Biochemist: A leucine sits in a loop between two lysines at this site on a cyanobacterial protein of the 4-hydroxybenzoyl-CoA thioesterase family. What suits it and its neighbors?

The target: MQASREQKRPLEIELSFPVQTYDIDFAGIVSNIVYIRWLEDLRLALAAPYFPVQKMLENGVAPLLVKTAIEYKQPINIFDKPTGKIWMSKMKSLKWMIDAEIIVAGKVAAIAQQSGCFIALSTRRPVPIPAELSQAYLAQQ

The starting minibinder: LEHLENWNPTEEEQKAYFERFSPAHGDEFIRLLFAEMRAAGGDASEEAFDRAFSKAFNTTLIEALRERQ

Folding the sequences together gives this model.
Amino acid sequence: MQASREQKRPLEIELSFPVQTYDIDFAGIVSNIVYIRWLEDLRLALAAPYFPVQKMLENGVAPLLVKTAIEYKQPINIFDKPTGKIWMSKMKSLKWMIDAEIIVAGKVAAIAQQSGCFIALSTRRPVPIPAELSQAYLAQQ
Amino acid sequence: LEHLENWNPTEEEQKAYFERFSPAHGDEFIRLLFAEMRAAGGDASEEAFDRAFSKAFNTTLIEALRERQ
Repeated sequence: MQASREQKRPLEIELSFPVQTYDIDFAGIVSNIVYIRWLEDLRLALAAPYFPVQKMLENGVAPLLVKTAIEYKQPINIFDKPTGKIWMSKMKSLKWMIDAEIIVAGKVAAIAQQSGCFIALSTRRPVPIPAELSQAYLAQQ
Repeated sequence: LEHLENWNPTEEEQKAYFERFSPAHGDEFIRLLFAEMRAAGGDASEEAFDRAFSKAFNTTLIEALRERQ
């Protein structure tokens, strides 16, 4: 089937993000900084089934986020019930790239891409992406 | 050195990497990577990231492998 081959979202997860009063800026909409916190929550949730933070610390490695690009398509207010989706859009031996969507009432309110790698905490040298994560990615391509 | 997706060190290269790539090289790798990303402007594409990563990694890797301990 042609359609099924074109819509792959490896490692996709979804989180709900209840809007709090402290997420709202003076203009009455969710502050742009809040989206960055949501993206971090999504990245950690994406990795957690395969390589959770505890395992990262035990192995002495951490993801290094290098770039974030985000487009705000619709404002989000305190009554909205946004969800976020994230998936691994590309993975190589040393590098990763994720795509994400923030969704309100079935419409995309924001889109994002983030890029990075993993580094050794002791030396800050780039290291291969953990096998648990890369194997899961390859299985879902 | 090849593209990032093709980084496939020999056992000898891998051993040299772990022995010679110091925290100072790690700091330089990170510094160069962010500098190359800044030079790419707002381009969030895979190609821009690949170019920046390859430049930063190859530069520091060559320095680390050529330096004495």

Structural biologist: Every structure and outcome here is a computer prediction, with nothing measured. Each mutant of the binder is compared with the running best.

Biochemist: Take Phe21Leu/Phe34His/Met37Phe/Glu46Arg. On the target, Phe21 touches Arg125, Phe34 and Met37 share Val66, and Glu46 pairs with Lys90.

Structural biologist: The modelled interface deteriorates, and no reliable pose emerges. Arginine facing lysine could repel, but any of the substitutions might contribute.

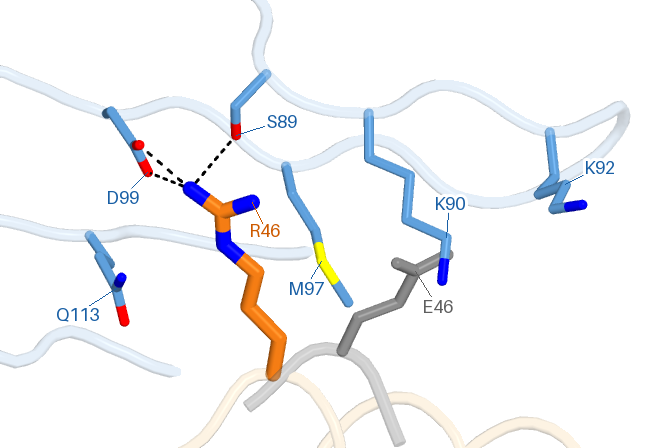
Glu46Arg near target Lys90 and Lys92, with the old side chain gray, the new one orange and target residues blue. The close-ups each come from a single predicted structure, whose polar contacts are dashed; some don't hold up in repeat predictions, and the text doesn't count them.

Biochemist: And Lys15Ile/Asp27Tyr? Lys15, in helix 2, has no steady partner; Asp27 forms a salt bridge with target Arg124.

Structural biologist: That is predicted to boost binding greatly, and becomes the running best. Ile15 packs against target Leu94 and Pro128, Tyr27 rests on Arg124, and binder Glu11 now hydrogen-bonds to the backbone of target Ser93 and Leu94. Isoleucine plausibly suits that greasy patch better than lysine, though neither substitution is isolated.

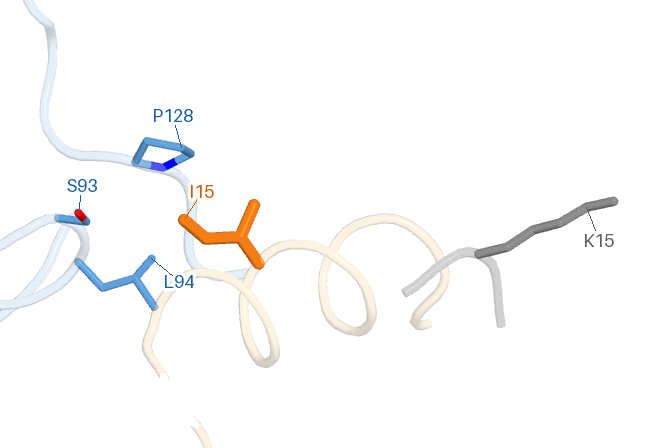
Lys15Ile by target Leu94 and Pro128, with the old binder overlaid on the new pose.

Biochemist: Phe18 now touches target Leu94 and Pro126. What about Phe18Trp?

Structural biologist: A much poorer predicted binder. Trp18 contacts Arg125 and Pro126 instead, and binder residues 11, 19 and 37 lose hydrogen bonds. The larger ring may push the surfaces out of alignment.

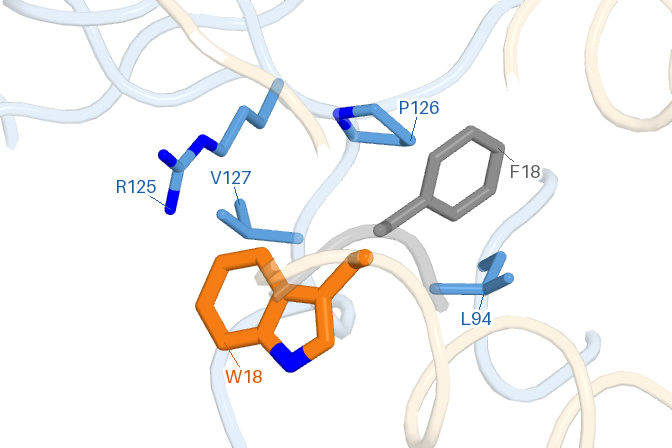
Phe18Trp amid target Leu94, Arg125 and Pro126.

Biochemist: Glu19Trp/Phe21Gln/Gly26Glu/Met37Val? Glu19 and Phe21 make backbone hydrogen bonds to target Arg125, Gly26 grazes that loop, and Met37 lies against target Val66 and Lys67.

Structural biologist: Predicted binding diminishes sharply, leaving no trustworthy pose. Glutamate may crowd position 26, and valine favors helices less than methionine, but the cause is unresolved.

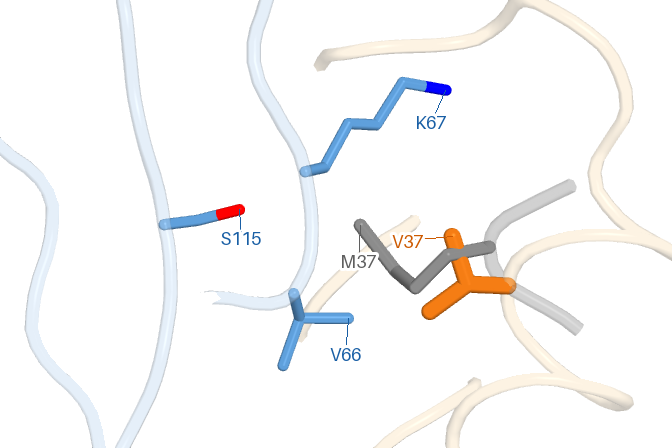
Met37Val beside target Val66 and Lys67.

Biochemist: What does Phe18Leu do against target Leu94 and Pro126?

Structural biologist: It is predicted to be harmless, without displacing the running best. Leu18 keeps only Pro126, which binder Phe21 now also touches. This position apparently tolerates shrinking better than growing.

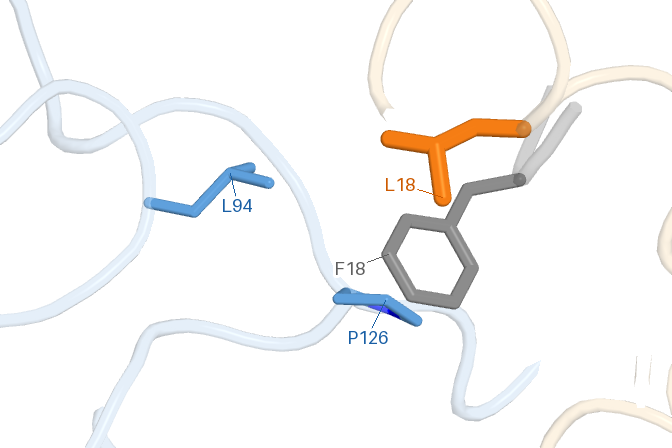
Phe18Leu with target Leu94 and Pro126.

Biochemist: Glu19Trp/Phe53Tyr? Glu19 bonds through its backbone to target Arg125; Phe53, in helix 4, covers target Leu94, Lys95 and Cys117.

Structural biologist: Expected affinity hardly moves, so neither is kept. Both retain those contacts, presumably because a backbone bond needs no particular side chain and tyrosine preserves the ring.

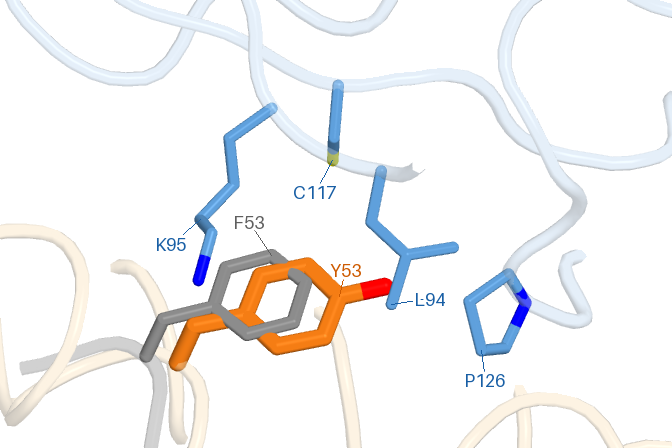
Phe53Tyr against target Leu94, Lys95 and Cys117.

Biochemist: Gly26, in helix 3, only brushes target Thr123, Arg124 and Arg125. How does Gly26Ala fare?

Structural biologist: The modelled interface improves, and this is the new running best. Ala26 packs against both arginines, although some nearby contacts lapse. Its methyl probably fills a small gap while steadying the helix.

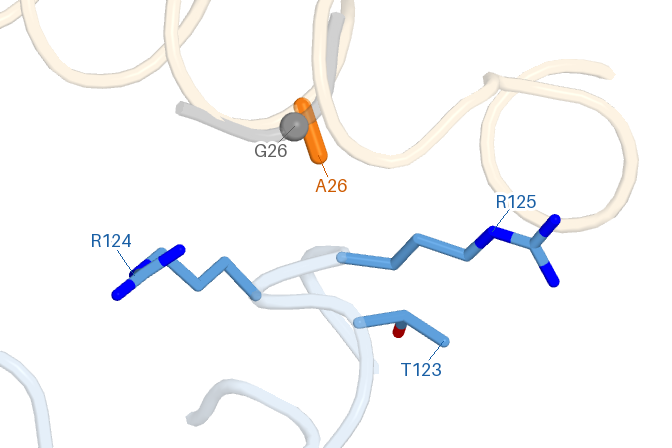
Gly26Ala beside target Thr123, Arg124 and Arg125.

Biochemist: Arg20Leu/Tyr27Asp/Met37Ala/Ala64Val? Arg20 and Tyr27 now just skim target Arg125 and Arg124 respectively, Met37 touches target Val66 and Lys67, and Ala64 has no steady contact.

Structural biologist: Together they are expected to enhance affinity, and all carry forward. Asp27 recovers its bridge to Arg124, binder Glu19 gains one to Arg125, and Ala37 keeps just the backbone bond to Lys67. Leu20 and Val64 make no lasting contact. Better charge matching with the arginines is a plausible reason, though the credit cannot be divided.

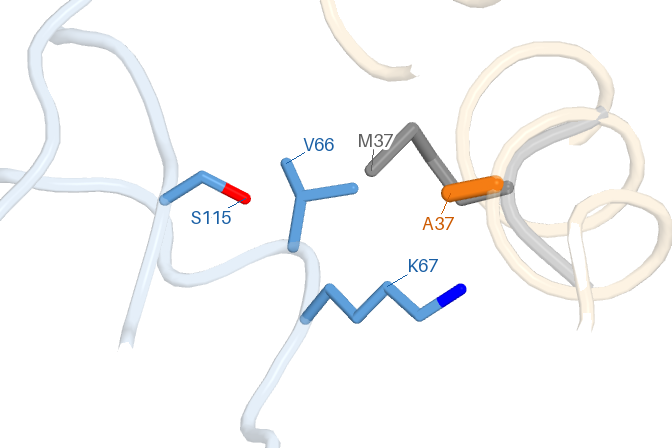
Met37Ala near target Val66 and Lys67.

Biochemist: Thr10Ser/Glu11Asp? Thr10 has no regular partner, while Glu11 hydrogen-bonds to the target backbone from Ser93 to Lys95 and pairs with Lys95's charge.

Structural biologist: Predicted binding is essentially unchanged, and the running best stands. Asp11 keeps those polar contacts, so a shorter acid seems sufficient.

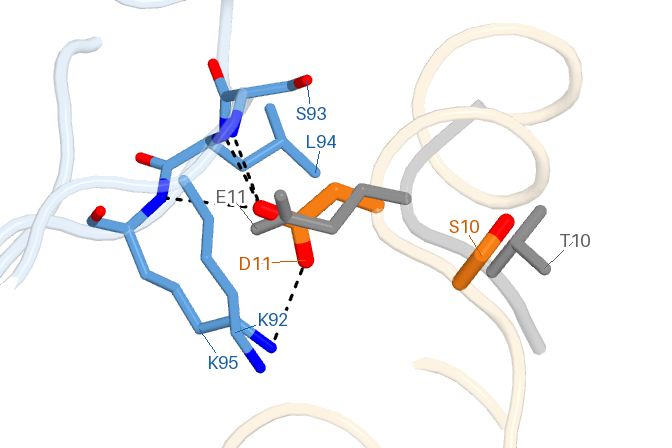
Glu11Asp and Thr10Ser by the target loop from Lys92 to Lys95.

Biochemist: Phe18Val/Glu19Tyr/Phe21Trp/Ala44Ser? Phe18 sits on target Leu94 and Pro126, Glu19 and Phe21 bond to target Arg125, and Ala44 barely reaches target Gln113.

Structural biologist: The set is predicted to be harmful. Ser44 gains a hydrogen bond to Gln113 and Trp21 meets Pro126, but Val18 leaves Leu94 and Tyr19 cannot form the salt bridge. The losses may outweigh the gains.

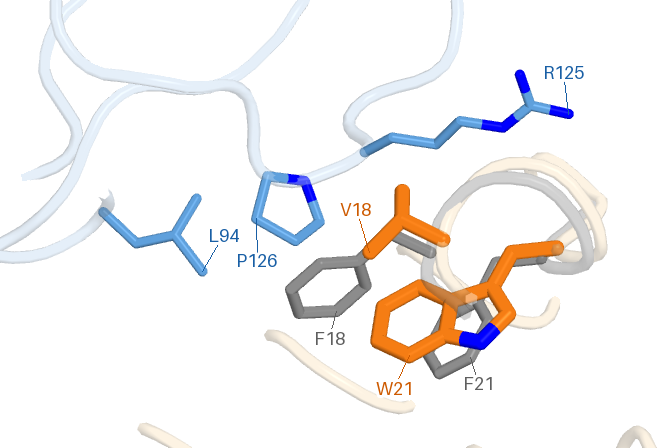
Phe18Val and Phe21Trp around target Leu94, Arg125 and Pro126.

Biochemist: Ile15Ala/Phe18Leu/Ala26Leu/Phe49Leu? Ile15 and Phe18 share target Leu94, Ala26 meets the target arginines, and Phe49 spans target Val66, Lys95, Ser115 and Gly116.

Structural biologist: The modelled interface deteriorates badly. Ala15 scarcely reaches Leu94, Leu18 leaves it, Leu26 trades Arg124 for Thr123, and Leu49 loses Val66 and Gly116. Phe18Leu alone was tolerated earlier, so thinner packing at several places may add up.

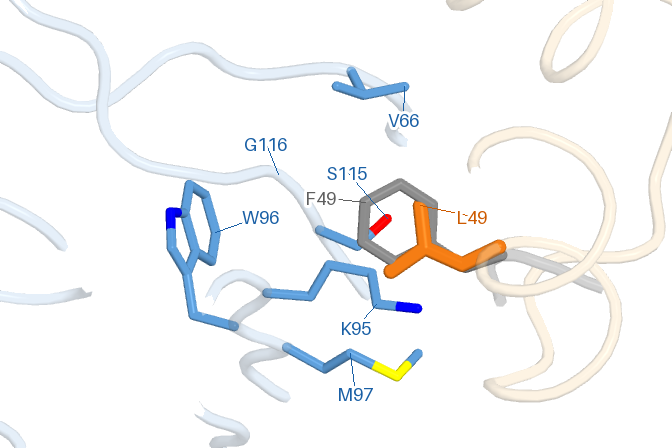
Phe49Leu among target Val66, Lys95, Ser115 and Gly116.

Biochemist: And Phe18His/Phe49Met, replacing the rings on target Leu94 and Pro126 and on the strands around target Val66?

Structural biologist: This mutant is a poorer predicted binder. His18 keeps only Pro126, Met49 shifts to target Lys67 and Lys95, and binder Glu11 loses its salt bridge. A flexible chain may cover the strands less well than a flat ring, though histidine's polarity could also matter.

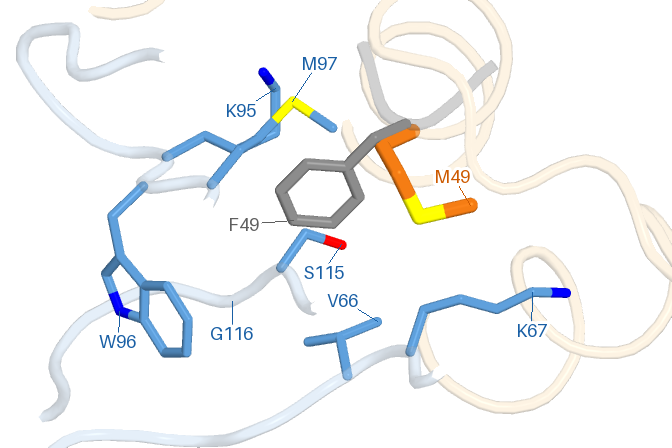
Phe49Met near target Val66, Lys67 and Lys95.

Biochemist: Glu11Tyr/Gln14Ser/Leu33Tyr/Ala40Tyr? Glu11 grips the target's Lys92 to Lys95 loop, Gln14 touches target Leu94, Leu33 target Val66, and Ala40 just grazes target Lys67.

Structural biologist: Expected affinity falls steeply, with no dependable pose. Losing the acid is one suspect, crowding by the tyrosines another.

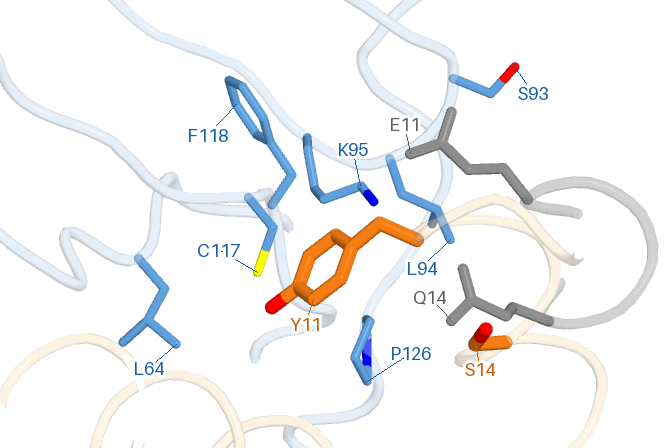
Glu11Tyr and Gln14Ser near target Ser93, Leu94 and Lys95, with the mutant overlaid on the earlier pose.

Biochemist: Phe21Asn/Phe29Met/Ala37Asn/Ala44Leu? On the target, Phe21 and Ala37 make backbone bonds to Arg125 and Lys67 respectively, Phe29 touches Pro126, and Ala44 hovers near Ala69.

Structural biologist: They are predicted to diminish binding greatly. Yet those bonds persist, Met29 still meets Pro126, and Leu44 packs against Lys67 and Ala69. Binder Glu19 loses its salt bridge, but the contacts hardly explain so large a drop.

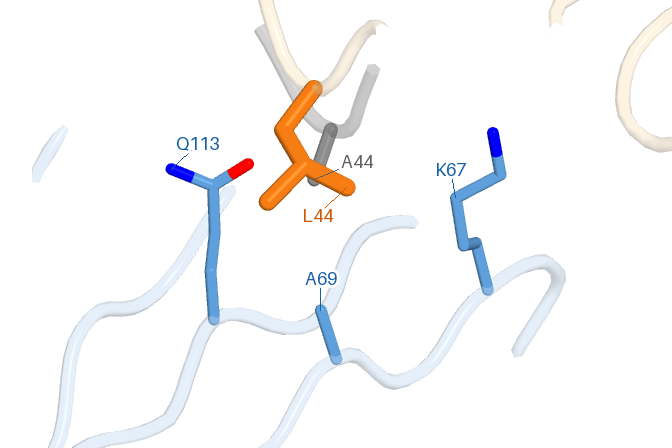
Ala44Leu by target Lys67, Ala69 and Gln113.

Biochemist: Glu11Ile/Phe53Asp? Both original residues contact target Leu94 and Lys95.

Structural biologist: The pair is expected to reduce affinity severely, and no convincing pose remains. Isoleucine's side chain cannot hydrogen-bond to the loop, and aspartate would put charge against a greasy patch; either could be responsible.

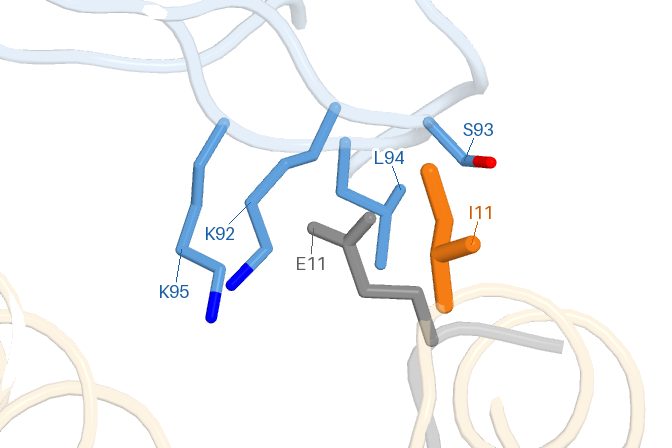
Glu11Ile by target Lys92 to Lys95, with the mutant overlaid on the earlier pose.

Biochemist: Phe34 lies on target Leu64 and Val66. What about Phe34Trp?

Structural biologist: The modelled interface is about as good, so phenylalanine stays. Trp34 keeps both contacts and hydrogen-bonds to the backbone of target Leu65, suggesting room for a larger ring but no clear benefit.

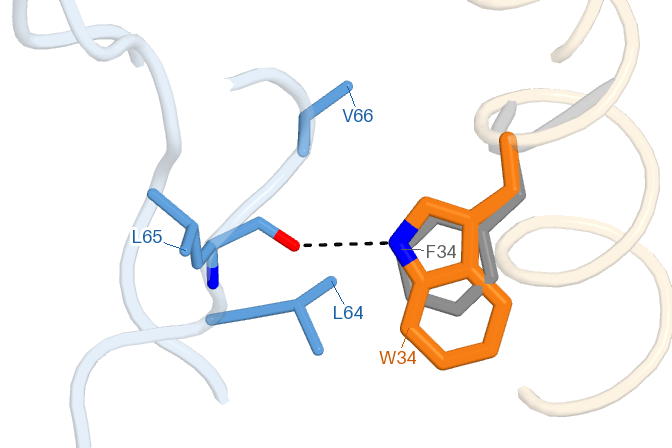
Phe34Trp against target Leu64, Leu65 and Val66.

Biochemist: Which design is best overall?

Structural biologist: The one carrying Lys15Ile/Arg20Leu/Gly26Ala/Met37Ala/Ala64Val, with Asp27 restored. It is a far better predicted binder than the start.

Its sequence: LEHLENWNPTEEEQIAYFELFSPAHADEFIRLLFAEARAAGGDASEEAFDRAFSKAFNTTLIEVLRERQ

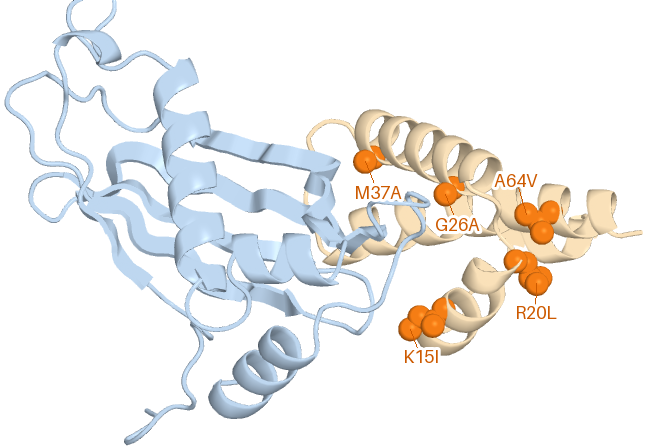
The whole final complex, target pale blue and binder pale orange, with side chains that differ from the start as orange spheres.

Biochemist: So what does this target want?

Structural biologist: The predictions favor hydrophobic packing bordered by acids. Around target Leu94 and Pro126, that means isoleucine at binder position 15, phenylalanine or leucine at 18, and an aromatic ring at 53. The strands around target Val66 suit phenylalanine at 49 and phenylalanine or tryptophan at 34, while alanine fits at 26. Glutamate or aspartate at 11 holds the target's lysine loop, supported by Glu46 and Asp50, and the binder's Glu19 and Asp27 pair with its arginines.

The predictions argue against tryptophan at 18. Less certainly, since these changes come only in combinations, they disfavor removing the acid at 11, shrinking 15, enlarging 26 beyond alanine, or giving up the rings at 49 and 53.